Reading a binder interface on mannose-6-phosphate isomerase

An isoleucine sits on a strand of mannose-6-phosphate isomerase, a hydrophobic side chain amid glycines, histidines and acidic residues. This patch is our target, and the binder is a 68-residue miniprotein that meets it with two helices.

Target: MKSGSLYKVGDNDQRPWGTWHVLDIGDSHVVKRIVVNPGERLSLQYHNHRSERWTAVSGHGIAEIDGTEHGLQVGHTVDIPLKATHRVSCTGDKPLVFIEIQYGELLDENDIIRLSDDYNRV

Starting binder: QTLSQRIRRLLRAKQDELFARFTALPEGSPAAKRAARELLDHARLARKIRAALRELDAASGGGSSAQQ

Computed backbone of the complex, before any changes:
Amino acid sequence: MKSGSLYKVGDNDQRPWGTWHVLDIGDSHVVKRIVVNPGERLSLQYHNHRSERWTAVSGHGIAEIDGTEHGLQVGHTVDIPLKATHRVSCTGDKPLVFIEIQYGELLDENDIIRLSDDYNRV
Amino acid sequence: QTLSQRIRRLLRAKQDELFARFTALPEGSPAAKRAARELLDHARLARKIRAALRELDAASGGGSSAQQ
Repeated sequence: MKSGSLYKVGDNDQRPWGTWHVLDIGDSHVVKRIVVNPGERLSLQYHNHRSERWTAVSGHGIAEIDGTEHGLQVGHTVDIPLKATHRVSCTGDKPLVFIEIQYGELLDENDIIRLSDDYNRV
Repeated sequence: QTLSQRIRRLLRAKQDELFARFTALPEGSPAAKRAARELLDHARLARKIRAALRELDAASGGGSSAQQ
């Protein structure tokens, strides 16, 4: 059994910046819903084995991808290529909610290299 | 409107202004990078201000009496 063994539908976590939930899993994809609270941001990070697509469904934010900032609001989609550095920030007074599609041959929560993190916690 | 409500409205108005200015600029330009930094700085400050307003509202019920 491939990638599905590392994620299960319904997996979720609460983080200081917000929450994530796994909505769907396939052989070569995972779908997550991510919620970023006002004024918060995720760690600056990259992945060695997956790329991602983000589609905003509520709120406002900035996606920083390889040092370039992209506006993120309802209907906006950004692509995060393999090994691209990225971070998302919520800029509005309501949570930023986006759908993250992960795709690649290896989909593993531990495939993450963090470069900067506001919370310094693991 | 209360002072707390007025401050919250000003924070949102500034956020909307900064976001609009950022999205109007050429992607990747030096001006867009400066605008993005300003927007993110405002978002972080606004979060702290809203947290302080929540504490003040809870402590005083929307009004405050300074003890001297």

That isoleucine is the target's I62. Every structure here is predicted, and every effect comes from comparing computed interfaces, with nothing measured. The starting binder is our first running best.

Problem. Is F22→R with L40→D predicted to enhance affinity, reduce it, or be neutral?

Solution. It reduces predicted affinity greatly. Binder F22, on helix 1, lies against target I62, E69 and H70, while binder L40, on helix 2, also meets I62. The variant has no reliable placement, plausibly because charged groups cover an isoleucine poorly.

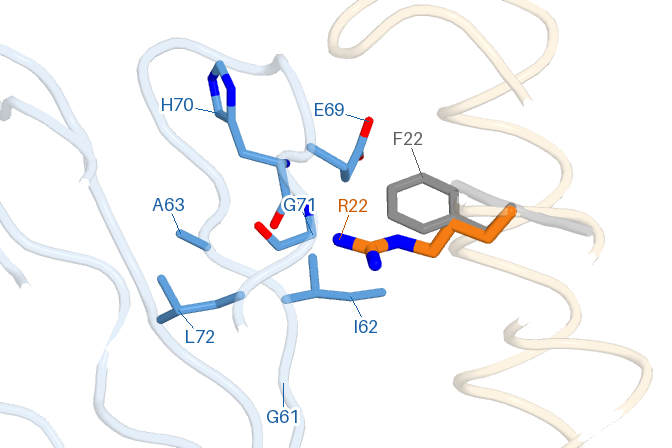
F22→R overlaid on the earlier pose near target I62, E69 and H70, with the old side chain gray, the new one orange and target residues blue. The close-ups each come from a single predicted structure, whose polar contacts are dashed; only those that persist from model to model count as bonds in the text.

Problem. Can F19→Y with E27→D out-bind the running best?

Solution. No, it is predicted to fall far short. Binder F19 rests on target H60 and Q73, and E27, in the binder's loop, hydrogen-bonds to target H70. No trustworthy complex emerges to show whether the added hydroxyl or the shorter acid is responsible.

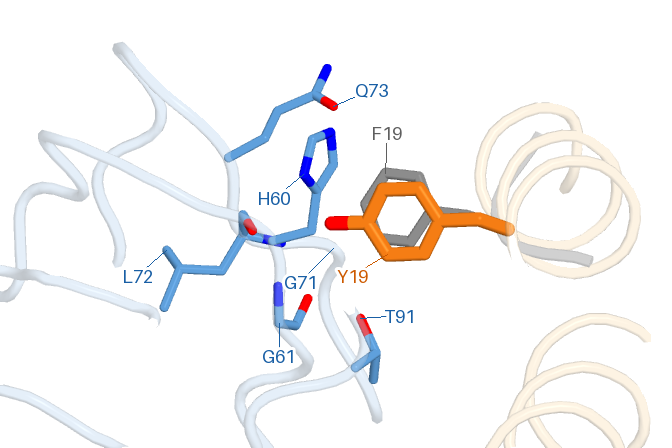
F19→Y overlaid on the earlier pose, near target H60 and Q73.

Problem. Could you say whether the binder attaches better after L39→K and R44→L?

Solution. It is expected to attach far less well, and its position is uncertain. Replacing binder R44 removes a positive charge near target R41, but any relief is probably outweighed by charging position 39, where leucine covers target I62 and T91.

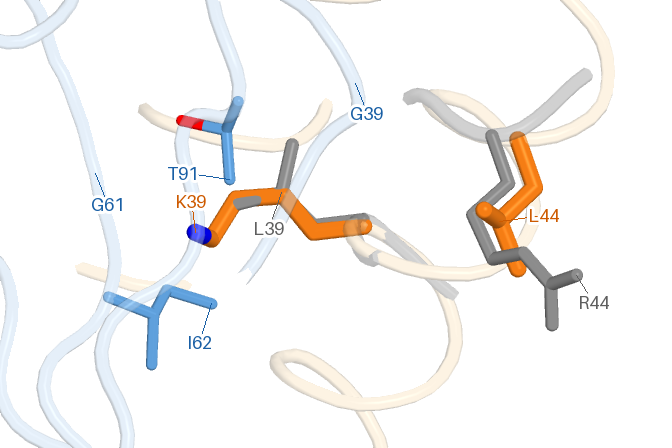
L39→K and R44→L overlaid on the earlier pose, near target I62 and T91.

Problem. How would you classify Q15→H: enhancing, reducing or neutral?

Solution. Strongly affinity-reducing, in the prediction. Binder Q15, on helix 1, lies against target loop residues T91 and G92. With histidine there, this binder finds no dependable pose, and the contacts do not reveal why.

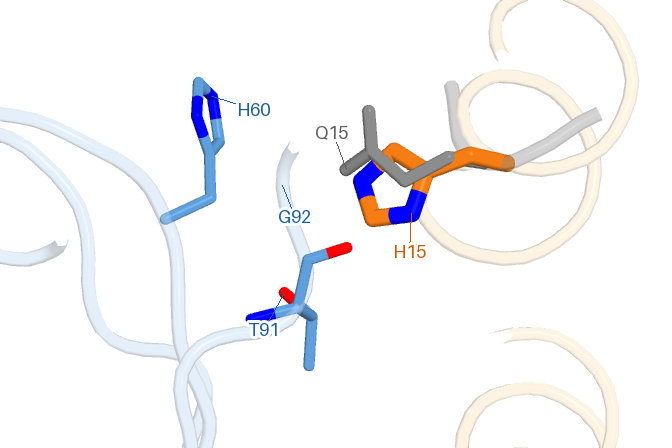
Q15→H overlaid on the earlier pose, near target H60, T91 and G92.

Problem. Can Q15→L beat the running best?

Solution. No, modelled binding is far weaker, with no settled placement. Leucine offers the target's T91 and G92 a branched side chain that cannot hydrogen-bond, which may suit that loop poorly.

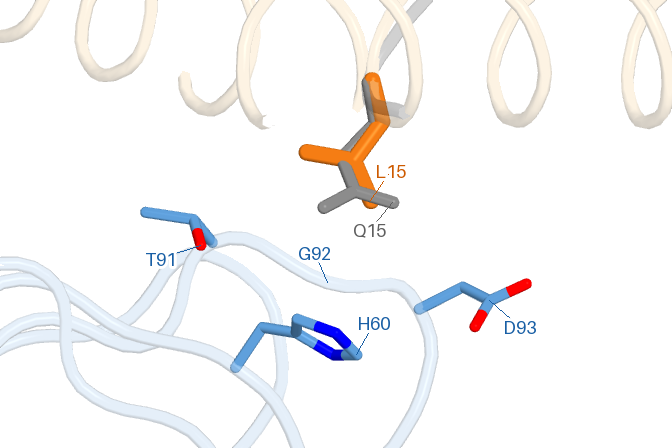
Q15→L overlaid on the earlier pose, near target T91, G92 and D93.

Problem. Does the binder hold on better after K33→R and A43→W?

Solution. No, its predicted hold is much poorer. On helix 2, K33 bonds to the backbone of target G67 and pairs with target E69, while A43 sits against target T91. Both replacements add bulk, so crowding is possible, though no reliable pose confirms it.

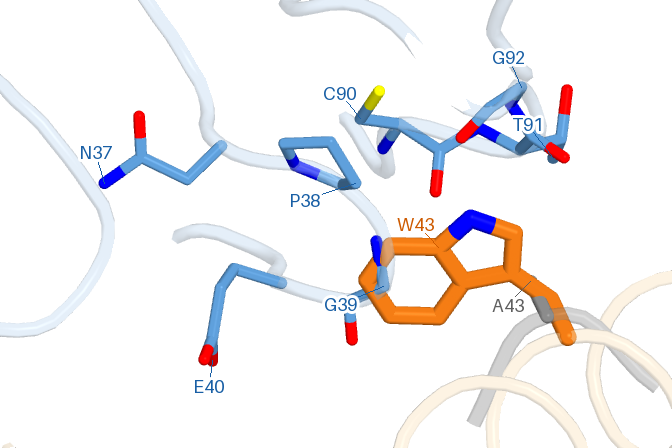
A43→W overlaid on the earlier pose, near target G39, E40 and T91.

Problem. Classify the expected effect of Q15→M with F22→R on affinity.

Solution. Sharply reducing, with the placement unresolved. Arginine again takes the binder's aromatic ring away from target I62. That is a reasonable suspect, but methionine's effect beside target T91 and G92 cannot be separated out.

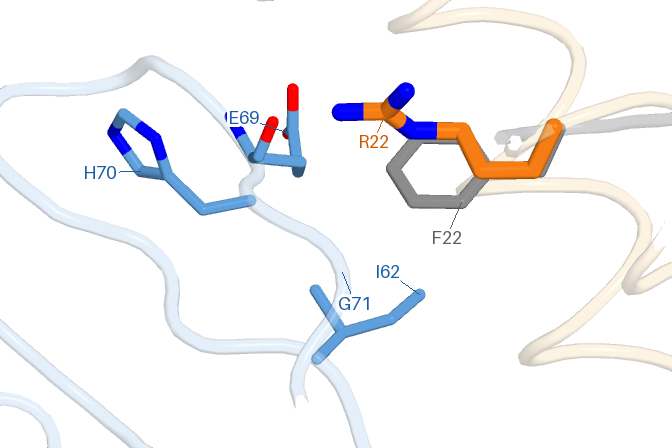
F22→R overlaid on the earlier pose, near target I62, E69, H70 and G71.

Problem. Can A32→K out-bind the running best?

Solution. Yes, by a wide predicted margin, and it is carried forward. Binder A32, on helix 2, has no consistent partner, and lysine only grazes target E69. Elsewhere, binder Q15 trades contact with target T91 for a hydrogen bond to the D93 backbone, binder F22 reaches target G71, and binder E27 stops leaning on target H70. Attraction to E69 may help seat the binder, though so light a touch hardly explains the whole gain.

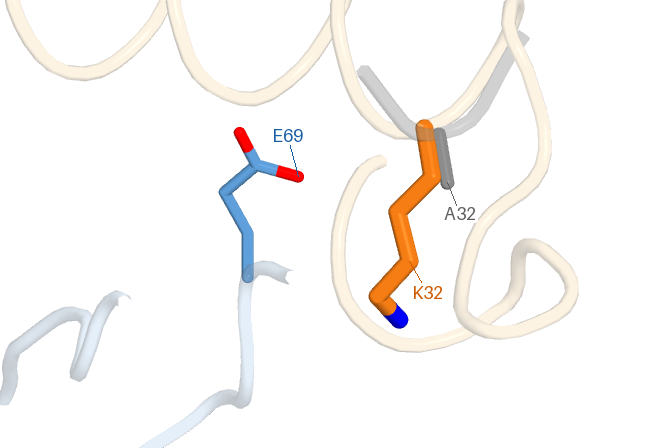
A32→K beside target E69.

Problem. Would you say the binder attaches better after Q15→H and T23→I?

Solution. Yes, far better in the prediction, and both join K32 in the running best. Binder H15 gives up glutamine's hydrogen bonds to target D93, nestles against target H60, T91 and G92, and hydrogen-bonds to T91. Further along helix 1, I23 meets target G71, where threonine had no lasting contact. Histidine alone fared badly in the starting binder, so its value may depend on K32 or I23.

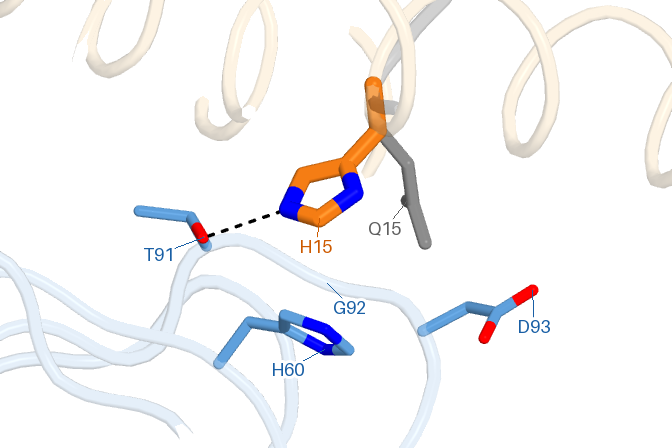
Q15→H among target H60, T91, G92 and D93.

Problem. Is H15→D with F22→L enhancing, reducing or neutral?

Solution. Computed affinity drops steeply, and no credible pose remains. The binder loses one ring against target H60 and T91 and another over target I62 and E69 through G71. The smaller replacements probably cannot fill those spaces.

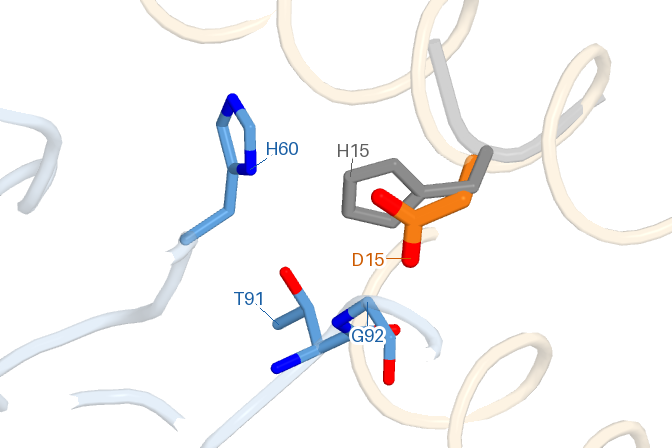
H15→D overlaid on the earlier pose, near target H60, T91 and G92.

Problem. Can R12→K with R47→D outdo the running best?

Solution. No, predicted binding falls far short. Binder R12 and R47 form salt bridges with target D93 and E40, respectively. The variant docks differently, with K12 by target D66 and G67, and D47 pairing with target R41 and R87 while close to the like-charged E64. Reversing the charge facing E40 plausibly disfavors the original arrangement.

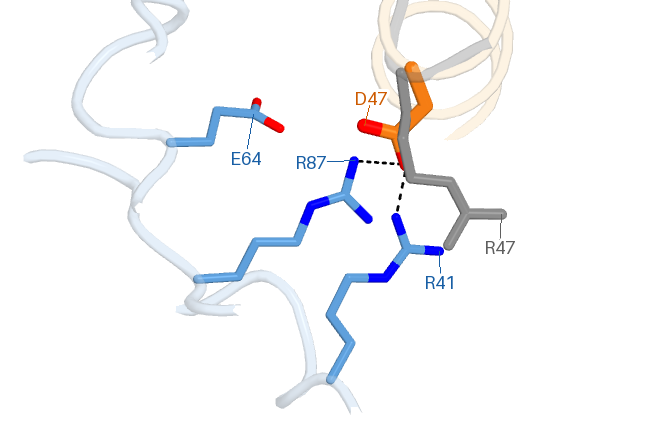
R47→D near target R41, E64 and R87, with the old binder overlaid on the new pose.

Problem. After H15→N and I23→N, does the binder attach better than before?

Solution. No, far less well as modelled. Binder N15 hydrogen-bonds to target H60 and the T91 backbone but lacks histidine's packing. Binder N23 merely brushes target G71, Q73 and H76. Polar contacts apparently do not repay the loss of a close fit.

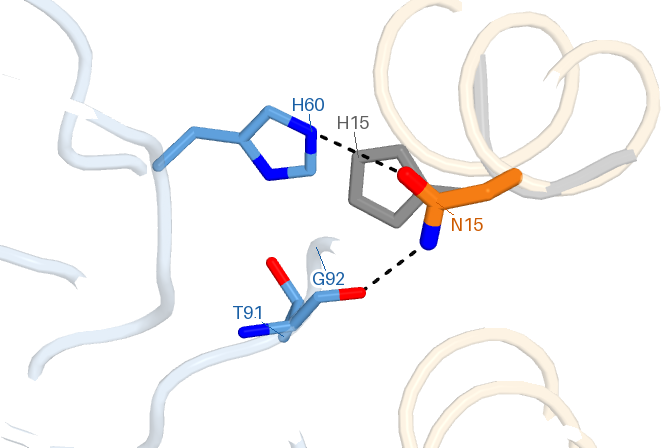
H15→N beside target H60, T91 and G92.

Problem. Classify L40→S with R50→Q by its predicted effect on affinity.

Solution. Heavily reducing, with no dependable placement. Binder L40 covers target I62, and binder R50 lies along target D93. Both replacements are shorter, so lost coverage at either spot could account for the result.

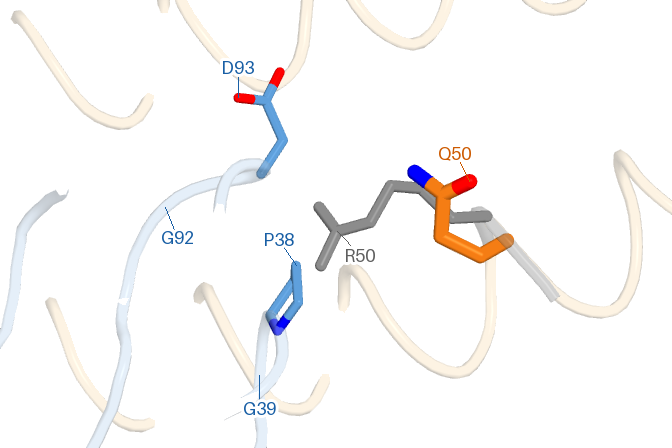
R50→Q overlaid on the earlier pose, near target G92 and D93.

Problem. Can F22→Y bind more tightly than the running best?

Solution. No, it is predicted to fall short. Tyrosine stays on target G71 and hydrogen-bonds to its backbone, but leaves target I62, E69 and H70. Binder I23 loses G71 and binder E27 loses its bond to H70, although binder R44 gains a salt bridge with target D118. Accommodating the hydroxyl seems to draw the ring from its seat.

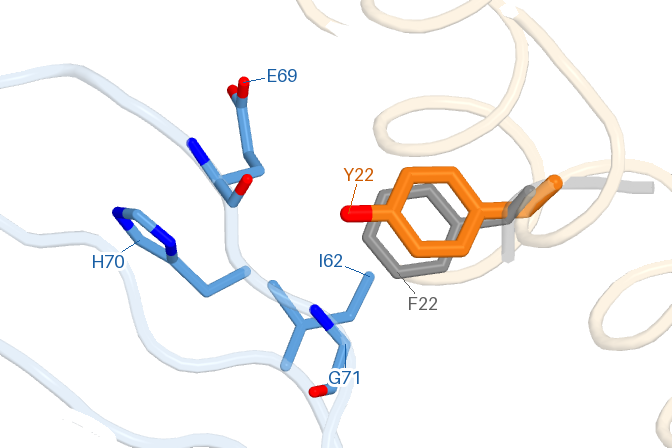
F22→Y with target I62, E69, H70 and G71.

Problem. Could you tell whether F19→H and L40→P improve attachment?

Solution. Expected attachment is far worse, and the pose is unclear. Histidine brings a smaller, more polar ring to target H60 and Q73. Proline removes leucine from target I62 and may also distort helix 2, since it cannot donate a backbone hydrogen bond.

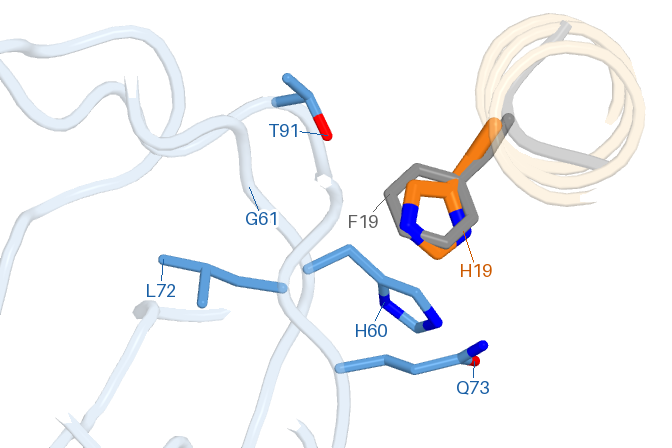
F19→H overlaid on the earlier pose, near target H60 and Q73.

Problem. Does F22→M with A43→W enhance affinity, reduce it, or leave it alone?

Solution. It greatly reduces computed affinity. Binder M22 keeps target I62 and G71 but loses E69 and H70. Binder W43 spreads beyond target T91 to G39, E40 and R41 and bonds to the C90 backbone. Binder F19 and R47 also gain contacts, yet R47 loses its salt bridge with target E40, and binder I23 leaves target G71. New contacts may be displacing more useful ones.

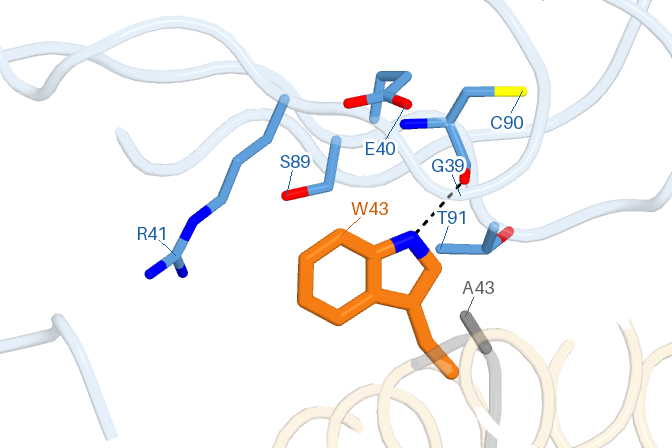
A43→W among target G39, E40, R41, C90 and T91.

Problem. Can H15→Q with L40→R surpass the running best?

Solution. No, its predicted binding trails badly. Glutamine returns to target G92 and the D93 backbone, giving up H60 and T91. Binder R40 touches target I62 and S89 but brings its charge near target R41. Lost packing and repulsion may both contribute.

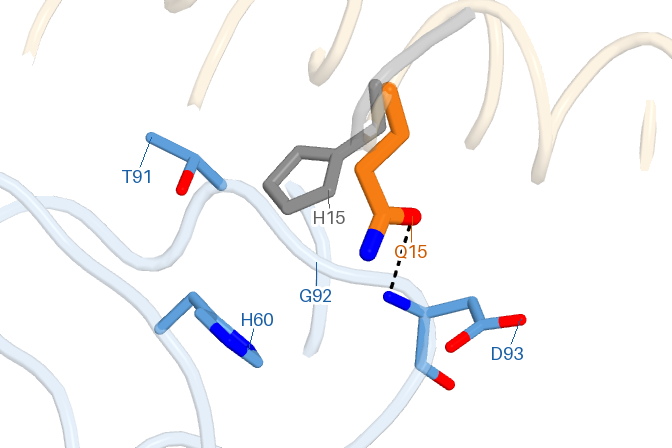
H15→Q with target H60, T91, G92 and D93.

Problem. Is the binder better attached after F19→L and E27→T?

Solution. No, it is modelled as much more weakly attached. The binder shifts, neither new residue keeps a partner, and its I23 slips off target G71. Presumably the shorter side chains cannot replace the ring on target H60 and Q73 or the bond to target H70.

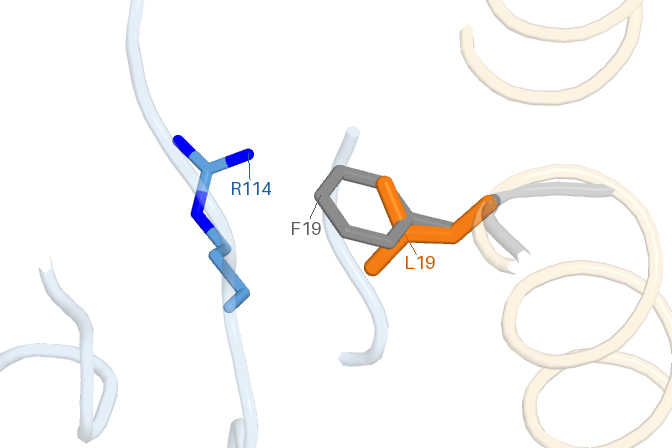
F19→L with target R114, the old binder overlaid on the new pose.

Problem. Classify K32→R as affinity-enhancing, affinity-reducing or neutral.

Solution. About neutral in the prediction, so K32 stays. Arginine hydrogen-bonds to the backbone of target E69, a residue lysine only skims. Their shared positive charge may matter more than the exact contact.

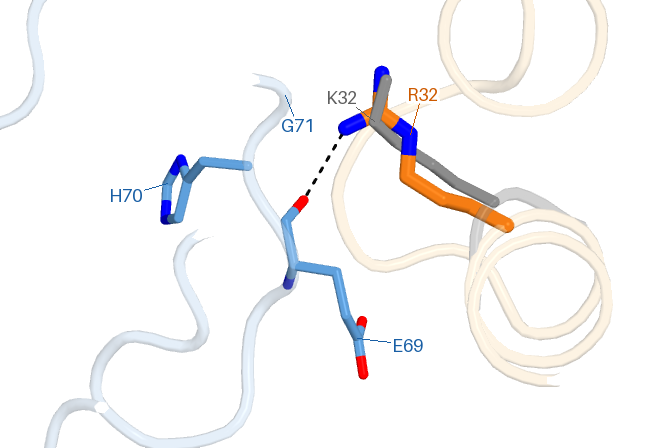
K32→R near target E69, H70 and G71.

The best design overall carries A32→K, Q15→H and T23→I. Its interface is modelled with confidence, and it is predicted to bind far better than the start.

Final binder: QTLSQRIRRLLRAKHDELFARFIALPEGSPAKKRAARELLDHARLARKIRAALRELDAASGGGSSAQQ

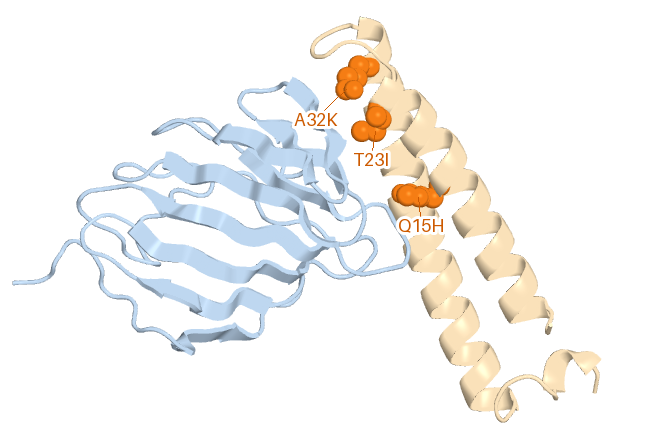
The whole final complex, with the target pale blue, the binder pale orange and the side chains that differ from the start as orange spheres.

What, then, does this target want? The predictions favor hydrophobic cover over target I62 from binder F22, L39 and L40, flanked by F19 on target H60 and Q73 and I23 on target G71. Phenylalanine is preferred to tyrosine at 22. They favor histidine at 15 against target H60 and T91, though only as seen alongside K32 and I23, and they retain small alanines at 36 and 43.

Around that core, the predictions favor complementary polar groups: lysine or arginine at 32, together with K33, near target E69; R12 and R50 by target D93; R47 opposite target E40; and E27 bonded to target H70. They disfavor variants that put charge or proline in the core, shrink its rings, place tryptophan at 43 or make 47 acidic. Most of those replacements came in pairs, so each warning is firmer for the pair than for either member.